User: A tryptophan in a loop marks this site on a bacterial TusA family sulfurtransferase, and I have an antibody Fv designed against it.

Target: MTGKTAFDREVDCYGLWCPMPIVKASEEMTRMEAGSVLKIISTDSAAEEDFRAWSRKTGNAFLECTRDGELLEIYIRKGA

Starting design: VH: EVQLVESGGGLVQPGGSLRLSCAASGFTLSLYLIHWVRQAPGKGLEWVASINSNIDFKSYADSVKGRFTISADTSKNTAYLQMNSLRAEDTAVYYCARLYQTYIDYWGQGTLVTVSS VL: DIQMTQSPSSLSASVGDRVTITCRASQSIRKYLAWYQQKPGKAPKLLIYSASSLQSGVPSRFSGSRSGTDFTLTISSLQPEDFATYYCQQGRRLPLTFGQGTKVEIK

Predicted structure:
């Protein structure tokens, strides 16, 4: 493990800008079980803050965000 | 199965108001980004406003900011567009549209708004 | 805002012809482009999403391709029911923006 969180599903949001990454991730969450982890791949510099705010509002758990240049990998656990 | 049905269009004088409704069926409206897209007679498509209630997101085209308000009533599975201070250039067919991922997969039939003296 | 420049604005073709319509984005939109067909008096209908993916129920004579910021919709053998106006739309960001449309008339 290089510090990355394990995940159950991945959603590709490369090159999308707000609100598209959250919309796409929210749609994918409807098909996931509670406790499952979604990995989001994004290049929107605002995505980390947007997903933190979204997680607090929706009762999902923001687990981790890693950066490599413009690439963000965001991990969120689905709540109940 | 999936349907979007617009209503509330009509003839109105400049400066007047109308409220459009988009009744959704076959899916939970609040989980999707819902758009209003308009088409002036003989012209192309223009995005007007979007809402996603699940993430408390609303956005408006510059041409309608301050005049139009998008909203939704999740208990009725319905989105709304309140249009105030209407102008002749707002004359169009107004479509309700559902975004899935990055594209619109379903459109309503449209409702005509005519703003004329 | 991302501008979508669509060409031609109209064309006439015979049944069986190969028809191509192009759309250029003012900046990179990667694959986030959709094509719609609109018949007179009707709402638009999705044909192609993600630049080249064919929507379910759409005939295989429709196809899409991408080269950088240039996108092409192709109808390999035009049919009488393909008389319509076609629009491209970028889905990378708001505002959603559409090409100006291409009216296809069948001779």
């Amino acid at each position: 493990m290089t510090g990355k969180t394990a995940f159950d599903r991945e959603v590709d949001c490369y090159g999308l800008w707000c609100p598209m990454p959250i919309v796409k991730a929210s749609e994918e969450m409807t098909r996931m079980e509670a406790g499952s982890v979604l990995k989001i791949i994004s290049t929107d510099s605002a995505a980390e803050e947007d997903f933190r705010a979204w997680s607090r509002k929706t009762g999902n758990a923001f687990l981790e965000c890693t950066r490599d240049g413009e690439l963000l990998e965001i991990y969120i656990r689905k709540g109940a | 199965e999936v349907q979007l049905v617009e209503s509330g269009g009509g003839l109105v004088q400049p400066g007047g108001s109308l409220r459009l409704s988009c009744a959704a069926s076959g899916f939970t409206l609040s989980l999707y980004l819902i758009h209003w897209v308009r088409q002036a007679p003989g012209k192309g498509l223009e995005w007007v406003a979007s809402i996603n209630s699940n993430i408390d997101f609303k956005s408006y085209a510059d041409s309608v900011k301050g005049r139009f308000t998008i909203s939704a009533d999740t208990s009725k599975n319905t989105a709304y567009l309140q249009m105030n201070s209407l102008r002749a250039e707002d004359t169009a067919v107004y479509y309700c549209a559902r975004l899935y991922q990055t594209y619109i997969d379903y459109w309503g039939q449209g409702t005509l708004v005519t703003v004329s003296s | 805002d991302i501008q979508m420049t669509q060409s031609p604005s109209s064309l006439s073709a015979s049944v069986g012809d190969r028809v191509t319509i192009t759309c250029r984005a003012s900046q990179s939109i990667r694959k986030y482009l959709a094509w719609y067909q609109q018949k007179p008096g009707k709402a638009p209908k999705l044909l192609i999403y993600s630049a080249s993916s064919l929507q379910s129920g759409v005939p295989s004579r429709f196809s899409g391709s991408r080269s950088g910021t240039d996108f092409t919709l192709t109808i390999s053998s035009l049919q009488p029911e393909d008389f319509a106006t076609y629009y491209c739309q970028q889905g990378r960001r708001l505002p959603l923006t559409f090409g100006q449309g291409t009216k296809v008339e069948i001779k």

How do they meet?

Advisor: The light chain covers the target's loop from Y14 to P19, including that tryptophan, W17. The heavy chain lies mainly against two helices, around target V23 and W54. Numbering is sequential along each chain. All structures and binding effects here are computed, not measured, and may be mistaken. Each design is compared with the template, the best design so far.

User: What happens with heavy-chain F57N and light-chain L96M?

Advisor: The pair is predicted to impair binding severely. In the template, heavy-chain F57 in CDR-H2 rests on target P19, and light-chain L96 in CDR-L3 grazes target M20. The new design has no reliable placement. Aromatic rings suit proline, so a small amide may be a poor replacement, but either substitution could be responsible. Neither is kept.

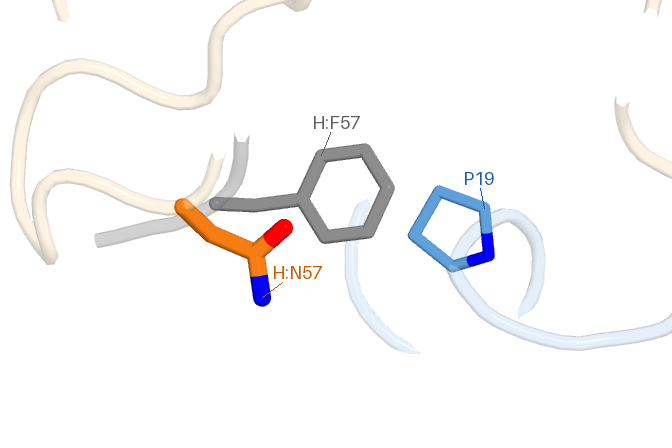
Heavy-chain F57N is overlaid on the template's pose near target P19, with the old side chain gray, the new one orange and the target blue. Dashes in these pictures mark polar contacts in a single prediction; the text follows the consensus of the predictions, so the two can differ.

User: And light-chain R92F?

Advisor: Predicted binding is about the same, so the template stays. This CDR-L3 arginine contacts target G15 and W17 and hydrogen-bonds to their backbones. Phenylalanine lies against target G15 and L16 instead. Two hydrogen bonds elsewhere also disappear, while the heavy chain gains packing that may compensate.

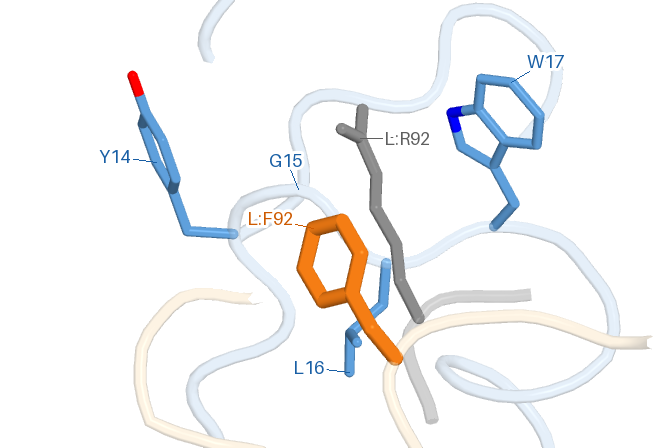
Light-chain R92F is shown with target Y14, G15, L16 and W17.

User: What does heavy-chain Q101E do?

Advisor: It leaves predicted binding essentially unchanged and is not kept. Both residues, in CDR-H3, lean on target K24 and bond to target E27 through their own backbone, which needs no particular side chain. The added charge forms no salt bridge, and heavy-chain Y100 slips off E27.

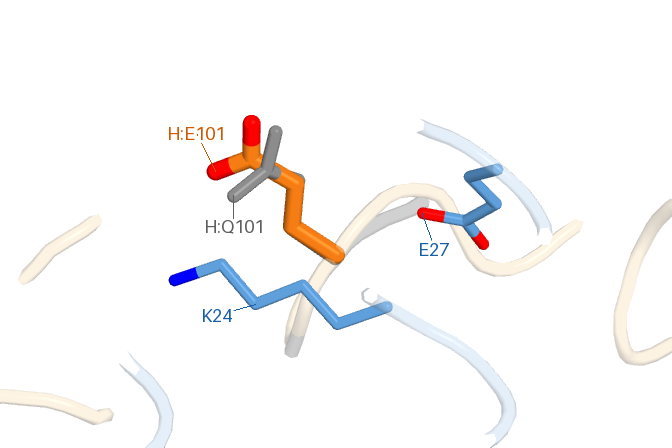
Heavy-chain Q101E is shown with target K24 and E27.

User: How about heavy-chain I55R with light-chain R30K?

Advisor: By the model, this design is far less likely to bind, and it is dropped. Heavy-chain I55 in CDR-H2 nestles against target I22 and W54, while light-chain R30 in CDR-L1 lies on target Y14. The new contacts are too uncertain to describe. Putting a charge on that hydrophobic patch is plausibly costly, though the two effects cannot be separated.

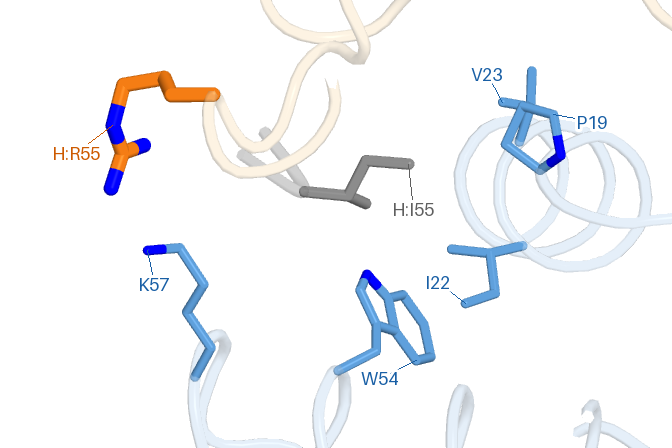
Heavy-chain I55R is overlaid on the template's pose beside target P19, I22, V23, W54 and K57.

User: What of light-chain G91K and R93Y?

Advisor: Together they are predicted to diminish binding sharply, so the template stands. In CDR-L3, G91 only brushes target L16 and M20, and R93 lies against target W17. No dependable complex emerges after the substitutions. Lysine may be too long or too charged for those nonpolar neighbours, or tyrosine may fit the tryptophan poorly.

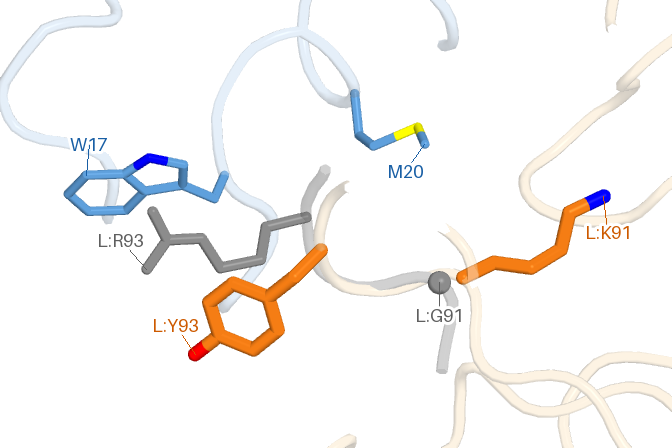
Light-chain R93Y and G91K are shown with target W17 and M20.

User: And heavy-chain D56W with light-chain G91N?

Advisor: This design is predicted to improve binding and becomes the template. Heavy-chain D56 in CDR-H2 forms a salt bridge with target K57, whereas tryptophan packs against both K57 and T58. Light-chain N91, like glycine, scarcely reaches target L16 and M20. Elsewhere, heavy-chain L33 gains contact with target M20, while heavy-chain N54 and Y100 let go of target S26 and E27, respectively. A broad ring along lysine's hydrocarbon stem may be worth more than the charge pair, but the credit belongs to the substitutions jointly.

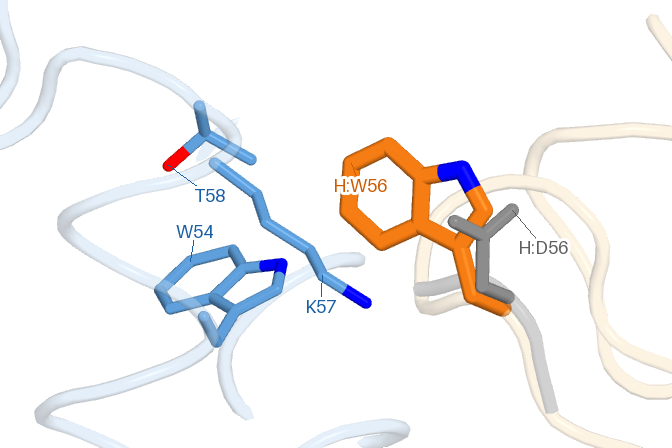
Heavy-chain D56W is shown with target W54, K57 and T58.

User: What follows from heavy-chain Y32H and I55V?

Advisor: Predicted binding holds level, and neither is carried forward. In CDR-H1, histidine gives up most of tyrosine's contact with target E27. Valine keeps target I22 and W54 but loses V23. Heavy-chain N54 regains its bond to target S26 and heavy-chain W56 reaches target W54, perhaps balancing those losses.

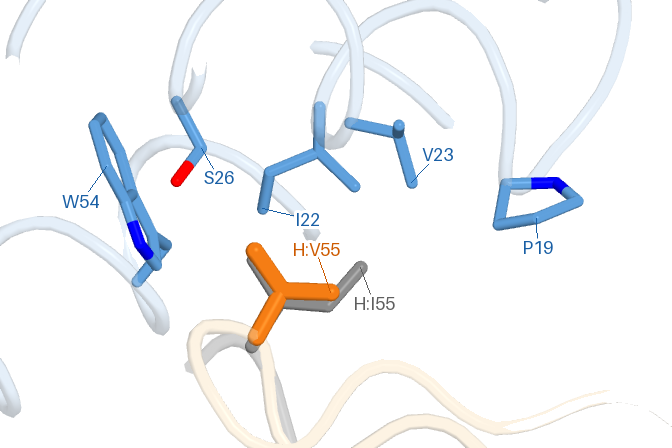
Heavy-chain I55V is shown with target P19, I22, V23, S26 and W54.

User: And heavy-chain I55L with light-chain Y32F?

Advisor: These are predicted to impair binding and are set aside. Leucine retains isoleucine's contacts with target I22, V23 and W54. In CDR-L1, phenylalanine still touches target G15 and L16 but loses tyrosine's packing on target Y14 and its hydrogen bond to that backbone. Heavy-chain Y100 gains a bond to target R31. The missing hydroxyl is a reasonable suspect, although leucine's shape could also matter.

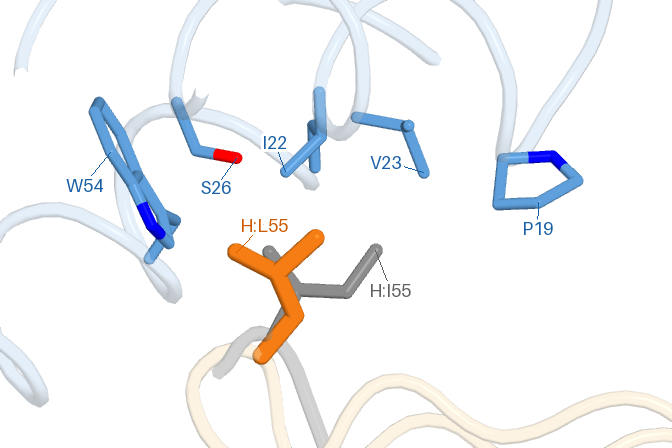
Heavy-chain I55L is shown with target P19, I22, V23, S26 and W54.

User: How does heavy-chain Q101R fare?

Advisor: It is about as likely to bind, by the model, so glutamine stays. Arginine keeps the backbone bond to target E27, leaves K24 and brings its positive charge near target R31, to which heavy-chain Y100 gains a hydrogen bond. With neutral, negative and positive residues faring alike, this side chain seems to matter little.

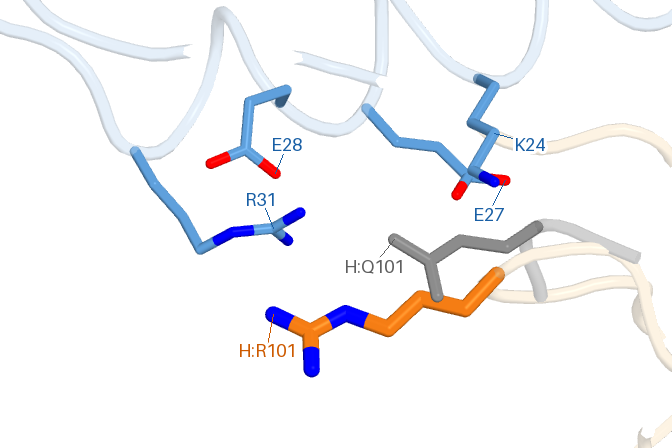
Heavy-chain Q101R is shown with target K24, E27, E28 and R31.

User: What about heavy-chain L33A and light-chain L94I?

Advisor: They are predicted to diminish binding greatly, and both leucines stay. Heavy-chain L33 in CDR-H1 covers target M20 and V23, while alanine only skims V23. Light-chain L94 in CDR-L3 covers target P19 and M20, while isoleucine holds only P19. Both chains thus withdraw from M20, suggesting that coverage of this hydrophobic surface matters.

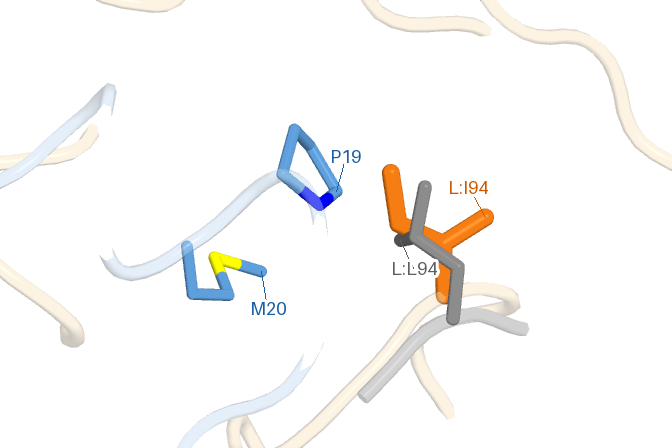
Light-chain L94I is shown with target P19 and M20.

User: And light-chain N91V with R92S?

Advisor: The combination is predicted to boost binding, making it the new template. Valine remains at the fringe of target L16 and M20. Serine gives up arginine's contacts with target G15 but keeps the backbone-to-backbone bond with W17. These local changes do not explain the gain. The antibody may settle better overall, since heavy-chain N54 bonds to target S26 again and heavy-chain Y100 engages target E27 and R31.

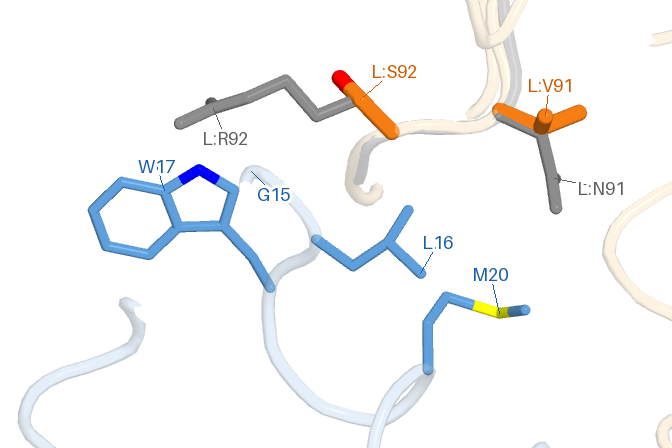
Light-chain R92S and N91V are shown with target G15, L16, W17 and M20.

User: What does heavy-chain N54Q do?

Advisor: It makes no appreciable difference to predicted binding and is not adopted. Either amide hydrogen-bonds from CDR-H2 to target S26, so the extra length apparently adds nothing.

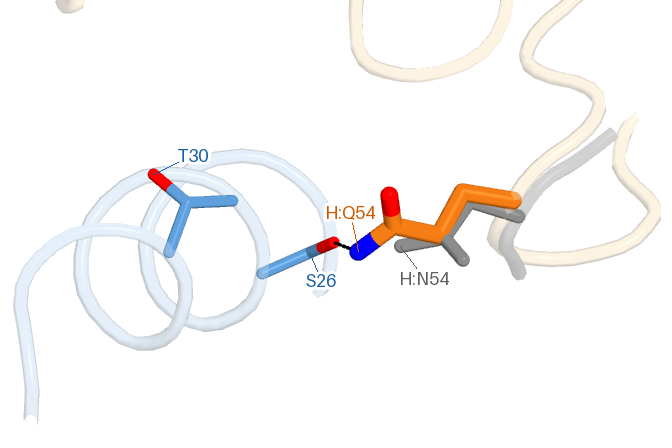
Heavy-chain N54Q is shown with target S26 and T30.

User: And heavy-chain N52M?

Advisor: This design is more likely to bind, by the model, and takes over as the template. Asparagine in CDR-H2 hardly reaches target V23, whereas methionine packs against it. A longer, flexible, nonpolar side chain probably suits valine's methyl groups better. Heavy-chain T102 also gains a hydrogen bond to target K24.

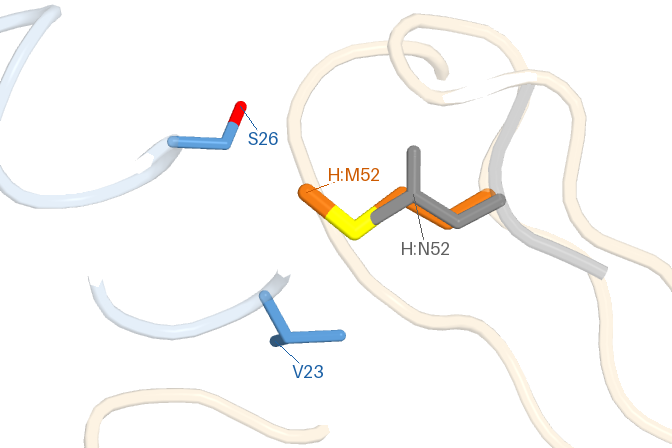
Heavy-chain N52M is shown with target V23 and S26.

User: How about heavy-chain L99S and Y103I?

Advisor: Predicted binding is much the same, so the template is retained. In CDR-H3, L99 rests on target M20, while serine merely grazes target E27. Position 103 makes no consistent contact either way. Heavy-chain L33 and light-chain L94 pick up M20, which may cover for the missing leucine.

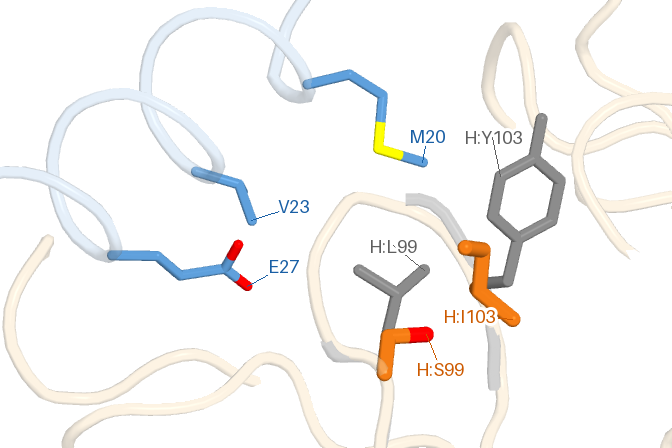
Heavy-chain L99S and Y103I are shown with target M20, V23 and E27.

User: What happens with heavy-chain Y100K?

Advisor: It is predicted to impair binding and is discarded. This CDR-H3 tyrosine lies against target E27 and hydrogen-bonds to R31. Lysine hardly touches E27 despite their opposite charges, and contacts with target K24 and Y14 are lost elsewhere. The ring and hydroxyl seem to suit this mixed-charge surface better than a positive charge does.

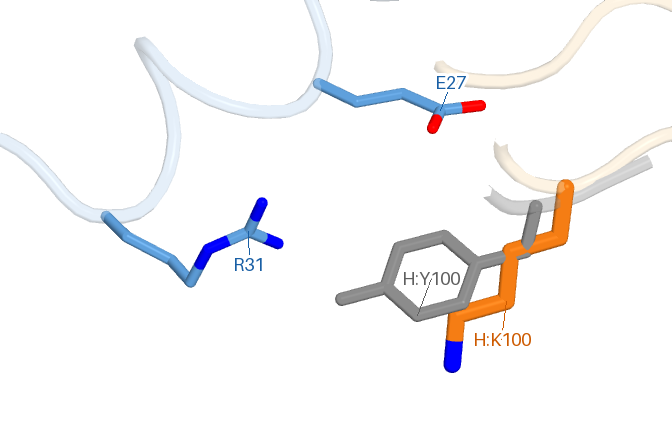
Heavy-chain Y100K is shown with target E27 and R31.

User: Which design comes out best, and what does it teach?

Advisor: The best carries heavy-chain N52M and D56W with light-chain G91V and R92S. By the model, it is far more likely to bind than the start, and its interface is confidently predicted.

Final design: VH: EVQLVESGGGLVQPGGSLRLSCAASGFTLSLYLIHWVRQAPGKGLEWVASIMSNIWFKSYADSVKGRFTISADTSKNTAYLQMNSLRAEDTAVYYCARLYQTYIDYWGQGTLVTVSS VL: DIQMTQSPSSLSASVGDRVTITCRASQSIRKYLAWYQQKPGKAPKLLIYSASSLQSGVPSRFSGSRSGTDFTLTISSLQPEDFATYYCQQVSRLPLTFGQGTKVEIK

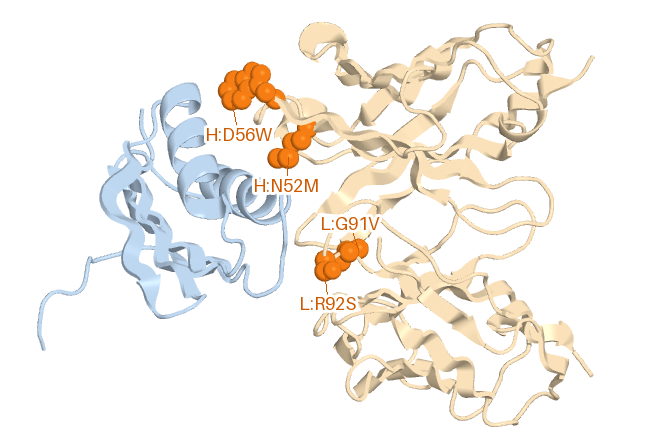
The whole final complex shows the target in pale blue and the antibody in pale orange, with side chains that differ from the start as orange spheres.

The predictions favor nonpolar cover over target P19, M20, I22, V23 and W54, supplied by heavy-chain L33, M52, I55, F57 and L99 and light-chain L94. Around that core they favor aromatics: heavy-chain W56 against target K57 and T58, heavy-chain Y100 at target E27 and R31, and light-chain Y32 bonding to the backbone of target Y14. Along the target's loop, they favor compact residues at light-chain 91 and 92, with light-chain R93 against target W17. Heavy-chain 54 accepts either amide, and heavy-chain 101 tolerates either charge.

They argue against lysine at heavy-chain 100 and, less certainly because those substitutions come in pairs, against positive charges at heavy-chain 55 or light-chain 91, shrinking heavy-chain 33 or 57, and removing the hydroxyl of light-chain Y32.